Mutating a nanobody against the B5 domain of phenylalanine--tRNA ligase

The target was the B5 domain of the phenylalanine--tRNA ligase beta subunit from Brucella abortus biovar 1.

Target sequence: HTARVIDFPVTEVKRLTGLDVSYEDAFDILKRLGFGVEGDGKTIRATVPSWRGDVEGKADLVEEVMRIHGINRIDP

Starting nanobody, numbered sequentially along the chain: QVQLQESGGGLVQAGGSLRLSCTTSGRTSGIAIMSWFRQAPGEEREFVGAIMLKSGFTYYADSVKGRFTISRDNAKNTFYLQMNSLKTEDTAVYYCAAMVYPSPYSDDLESYWGQGTQVTVSS

All structures and binding effects described here were computed, and would need experiments to confirm them.

The first step paired A32V in CDR1 with L109H in CDR3, and the variant underperformed the starting design by a wide margin in silico. Binder A32 had only grazed target A59, whereas L109 had rested against target L16 and A59 and made a backbone hydrogen bond to R15. The variant could not be placed reliably. A polar histidine may have suited that nonpolar patch poorly, although neither mutation was tested alone.

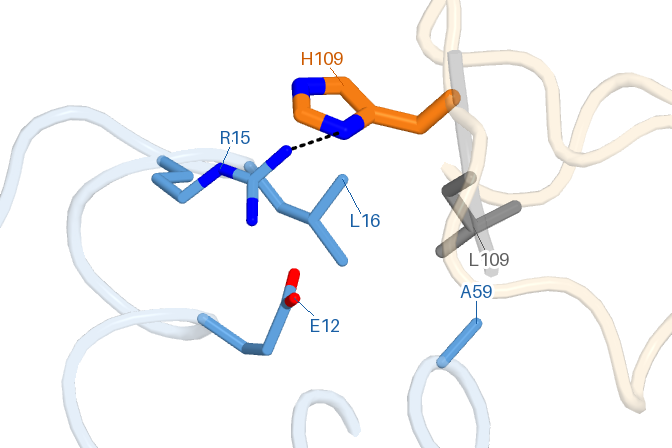
L109H near target R15, L16 and A59, with the old side chain in gray, the new one in orange and target residues in blue. Here and below, any dashes link polar atoms that lie close in one sampled model; only those that persist from model to model count as bonds in the text.

Next came K54Y and S55N in CDR2, which together underperformed severely. Binder K54 had formed salt bridges with target E56 and D60 and a hydrogen bond to the backbone of target D54, while binder S55 had hydrogen-bonded to target E63. No dependable pose emerged. Removing a positive charge from such acidic surroundings was a plausible cause, but the asparagine may also have contributed.

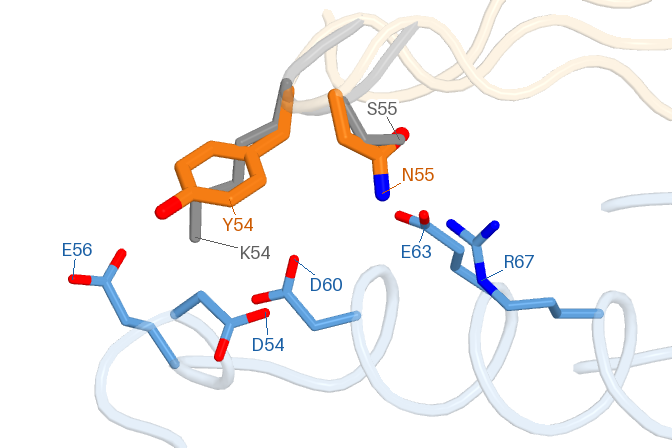
K54Y and S55N laid onto the earlier design's pose, near target D54, E56, D60 and E63.

On its own, S55F also underperformed by a large margin. Phenylalanine could not replace the serine's hydrogen bond to target E63, and the modelled complex became uncertain. The lost hydroxyl, the added bulk or both could have been responsible.

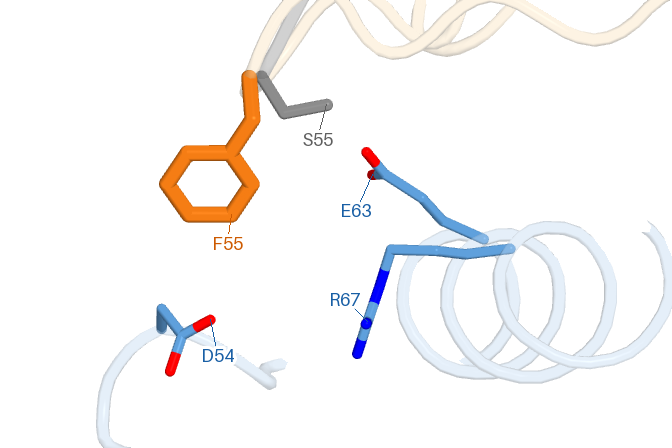
S55F beside target D54, E63 and R67.

Combining S55A with L109Y gave another design that greatly underperformed. Alanine removed the hydroxyl that had reached target E63, and tyrosine put a larger, partly polar ring where leucine had met target L16 and A59. With no trustworthy pose, there were no new contacts to interpret. The starting nanobody remained the best design so far.

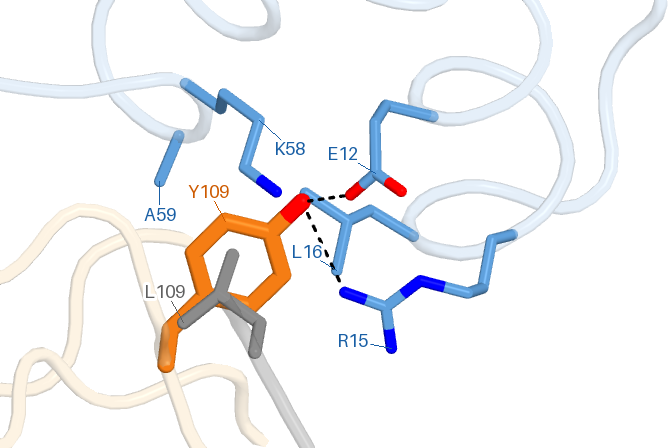
L109Y near target R15, L16, K58 and A59.

The CDR3 pair M99L and Y101I underperformed in silico. Binder L99 kept the contact with target L16 and added T17. Binder I101 lay against target K58 and A59 but lacked the tyrosine's hydrogen bond to the A59 backbone. The pose also shifted, and among other changes binder K54 lost its salt bridge to target E56, so the cost may have extended beyond the mutated sites.

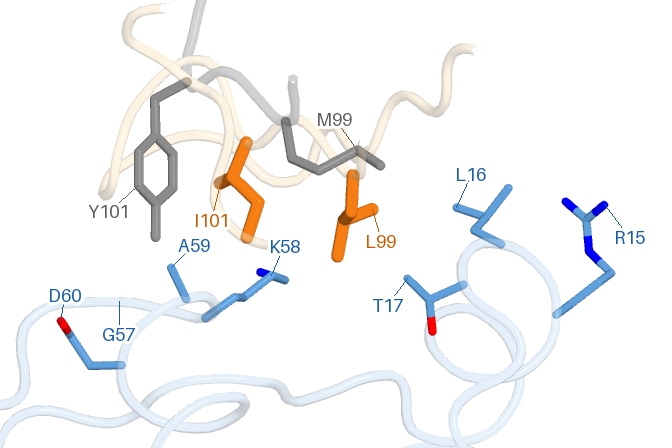
Y101I and M99L with target L16, T17, K58 and A59.

With F57Y in CDR2 and M99F in CDR3, the nanobody performed about level with the start. Tyrosine covered target E63, M66 and R67 as phenylalanine had, and binder F99 stayed on target L16. Elsewhere, binder F37 lost contact with target T17, and binder Y59 lost a hydrogen bond to target H69. The pair was not kept.

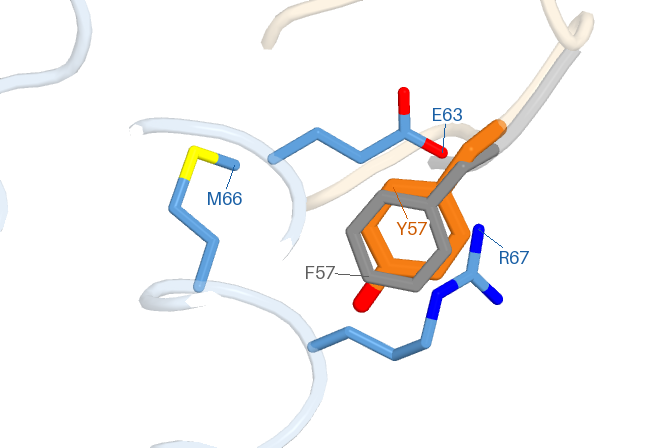
F57Y beside target E63, M66 and R67.

M99F was then tried with I33L in CDR1, and this combination outperformed the starting design in silico. Both new side chains touched target L16, as the old ones had, while binder position 33 gave up target A59. The same F37 and Y59 contacts disappeared as in the previous step. A better fit around target L16 was possible, but the contacts did not explain the gain. Both mutations were carried forward.

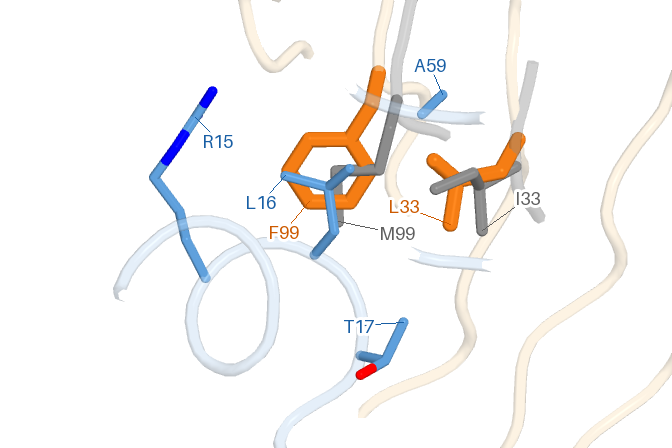
I33L and M99F around target L16, T17 and A59.

Adding M52F in CDR2 outperformed that double mutant. Methionine had lain against target E63 and M66, whereas phenylalanine met V62 and E63 on the same helix. Binder Y101 also reached target G57, although binder K65 came close to the like-charged target R73. The rigid ring probably suited the nonpolar surface at V62, and M52F joined the best design so far.

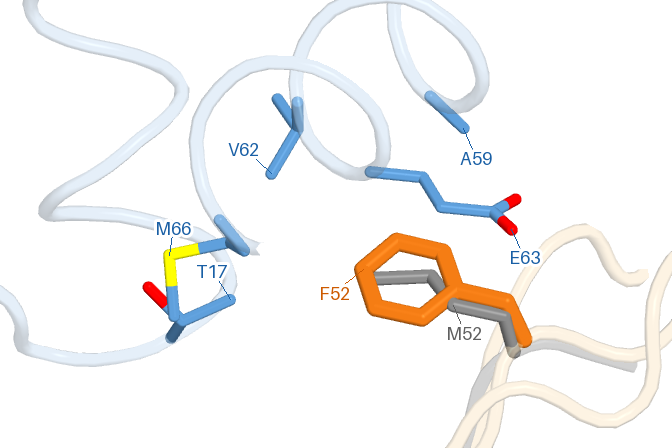
M52F with target V62, E63 and M66.

The next step, S55D with Y101F, underperformed. Binder D55 gained a salt bridge to target R67, but put a negative charge beside target E63, the serine's former hydrogen-bond partner. Binder Y101 had touched target G57 and hydrogen-bonded to the backbone of K58 and A59; phenylalanine, lacking the hydroxyl, made no lasting contact. Either the repulsion or the lost hydrogen bonds could have accounted for the decline.

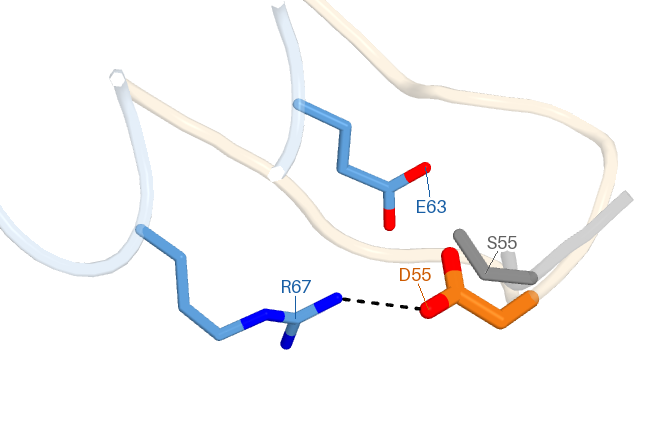
S55D near target E63 and R67.

F52H and Y59I, both in CDR2, underperformed the best design so far. Histidine still met target V62 and E63, though with a more polar ring. Isoleucine retained the tyrosine's contact with target M66 but not the hydrogen bond it had by then formed to target R73. Binder F47 gained target L19, while binder L33 slipped off target L16. Poorer nonpolar coverage was a reasonable explanation, with each mutation's share unknown.

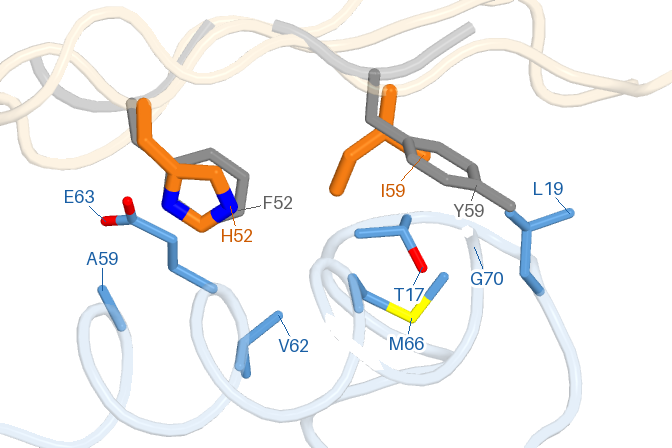
F52H and Y59I with target V62, E63 and M66.

Another CDR2 pair, F57R and Y59F, outperformed the best design so far in silico. Arginine gave up target M66 but stayed against E63 and R67, forming a salt bridge with the former despite the latter's nearby positive charge. Binder F59 lost the hydrogen bond to target R73 and spread from target M66 onto E63 and R67, while binder F99 gained target R15. The pair appeared to add charge pairing while keeping an aromatic ring on M66, and both mutations were retained.

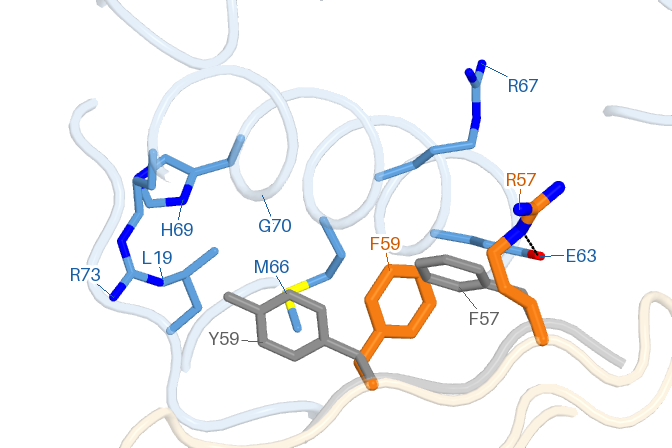
Y59F and F57R near target E63, M66, R67 and R73.

S111G in CDR3 made essentially no difference and was not adopted. Serine and glycine alike only brushed target R15, which suggested that this peripheral side chain contributed little.

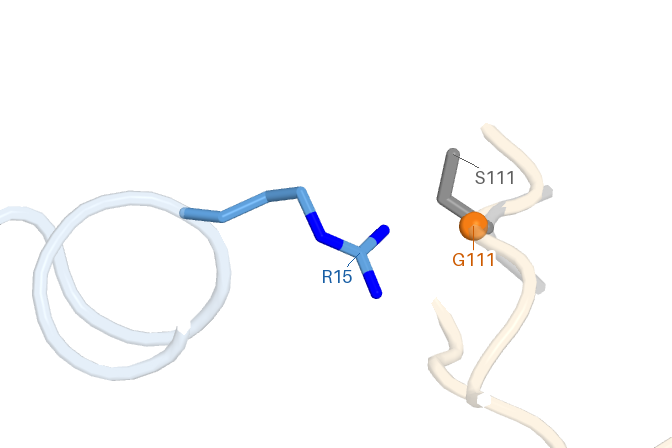
S111G beside target R15.

In the same loop, D107Y underperformed. The aspartate had formed a salt bridge with target K58, whereas tyrosine leaned on target I6, G57 and K58. The broader contact apparently did not repay the loss of the charge pair.

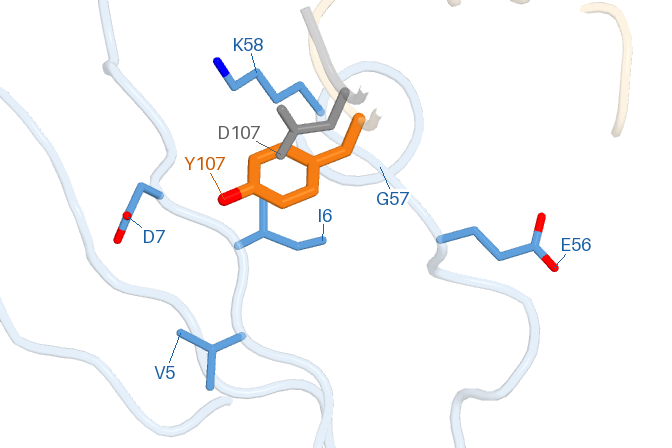
D107Y with target I6, G57 and K58.

The neighbouring mutation D108G roughly matched the best design so far and was set aside. It too removed a salt bridge to target K58, leaving only a glancing contact. However, binder D107 gained a backbone-to-backbone hydrogen bond with that lysine, and binder L109 also settled against it, which may have compensated.

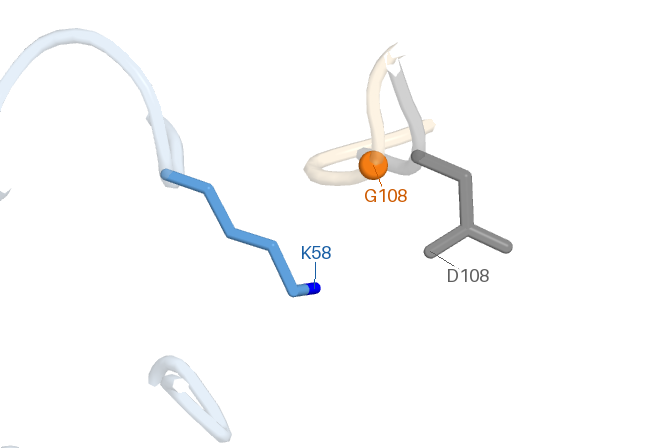
D108G beside target K58.

Back in CDR2, R57Y underperformed in silico. Tyrosine still lay against target E63 and R67 but could not form the salt bridge, and binder F59 lost both of those residues while gaining target L19. This single mutation suggested that the arginine's attraction to E63 was worth its proximity to R67.

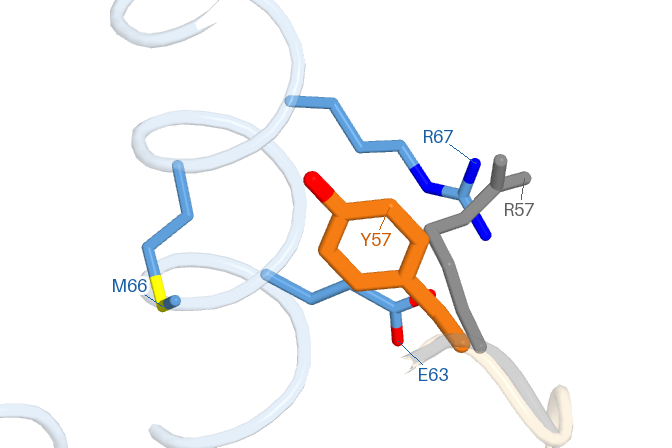
R57Y near target E63, M66 and R67.

When F52A was combined with K54Y, the design underperformed heavily. Alanine kept target E63 but no longer reached V62. Tyrosine found no stable partner in place of the lysine's bonds to target D54, E56 and D60. Binder L33 and F99 also lost target L16 and R15, respectively. Both variants containing K54Y thus fared very poorly, consistent with a need for the lysine, though each carried another mutation.

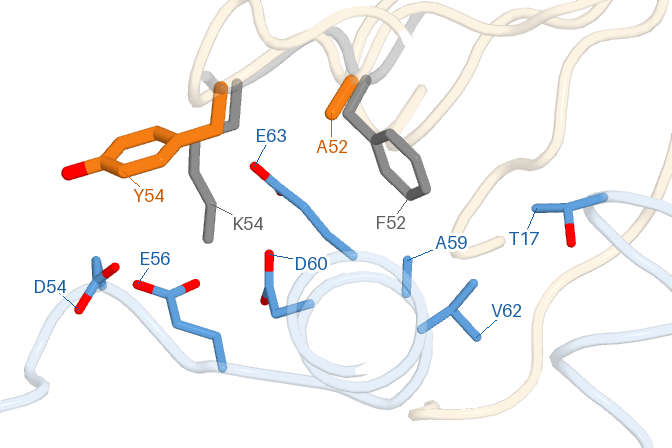
F52A and K54Y with target D54, E56, D60, V62 and E63.

P102D in CDR3 outperformed the best design so far and was kept. Neither proline nor aspartate made a persistent contact with the target, but binder D107 now nestled against target G57 and K58 and hydrogen-bonded to the K58 backbone. The benefit was probably indirect: proline restricts the backbone, and replacing it may have let the loop settle closer.

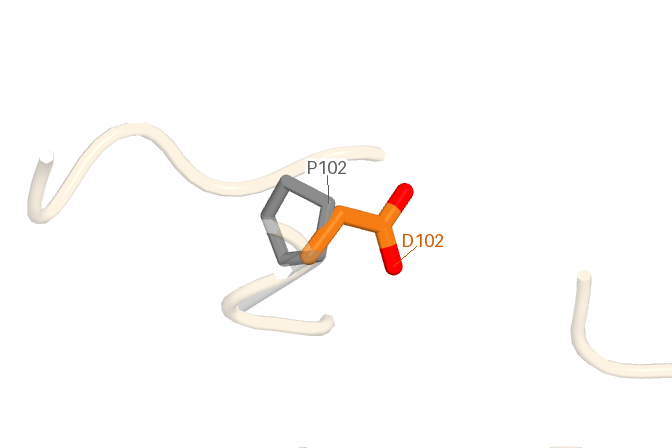
P102D, with no target residue close enough to be drawn.

L109Q, made on that background, underperformed drastically in silico. Leucine's contacts with target L16 and A59 and its backbone hydrogen bond to R15 gave way to a faint touch on R15. Binder Y101 traded its hydrogen bond to the target A59 backbone for one to D60, and binder D107 lost target G57 and its bond to the K58 backbone. Like the earlier histidine and tyrosine variants, this suggested that the site favored a nonpolar, aliphatic side chain.

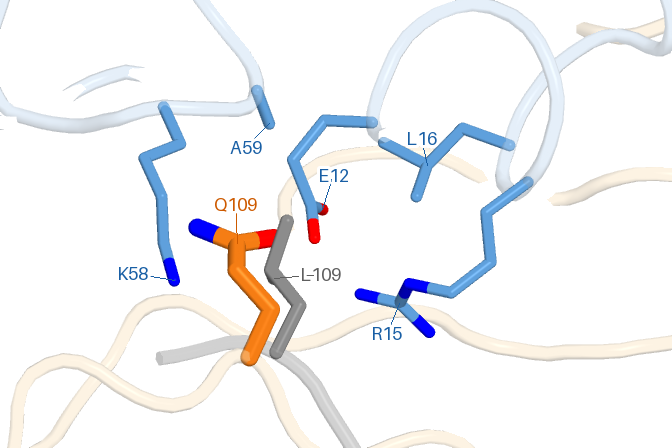
L109Q near target R15, L16, K58 and A59.

The best design overall carried I33L, M52F, F57R, Y59F, M99F and P102D. It far outperformed the starting nanobody in silico, and its interface was predicted with confidence.

Final sequence: QVQLQESGGGLVQAGGSLRLSCTTSGRTSGIALMSWFRQAPGEEREFVGAIFLKSGRTFYADSVKGRFTISRDNAKNTFYLQMNSLKTEDTAVYYCAAFVYDSPYSDDLESYWGQGTQVTVSS

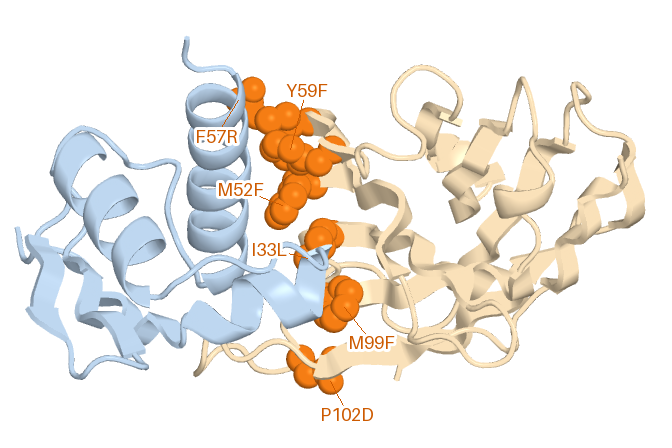
The whole final complex, with the target in pale blue, the binder in pale orange and the side chains that differ from the start as orange spheres.

Taken together, the predictions favored nonpolar side chains over the target's helical surface. Binder L33, F99 and L109 gathered around target L16, framework F47 covered target T17 and G18, and the binder's aromatic F52 and F59 met target V62 and M66, respectively. Single mutations supported F52 and L109, whereas L33, F59 and F99 entered only as members of pairs.

Around that surface, the predictions favored complementary charges and hydrogen bonds: lysine at binder position 54 for target E56 and D60, serine at 55 and arginine at 57 for target E63, tyrosine at 101 for the target A59 backbone, and aspartate at 107 for target K58. Aspartate was preferred to proline at binder position 102, while 108 and 111 tolerated glycine. The binder changes most clearly to avoid were a polar residue at 109, a bulky ring at 55, and tyrosine in place of the charges at 57 or 107. On the less direct evidence of paired mutations, the predictions also disfavored giving up the lysine at 54, the tyrosine at 101 or the nonpolar ring at 52.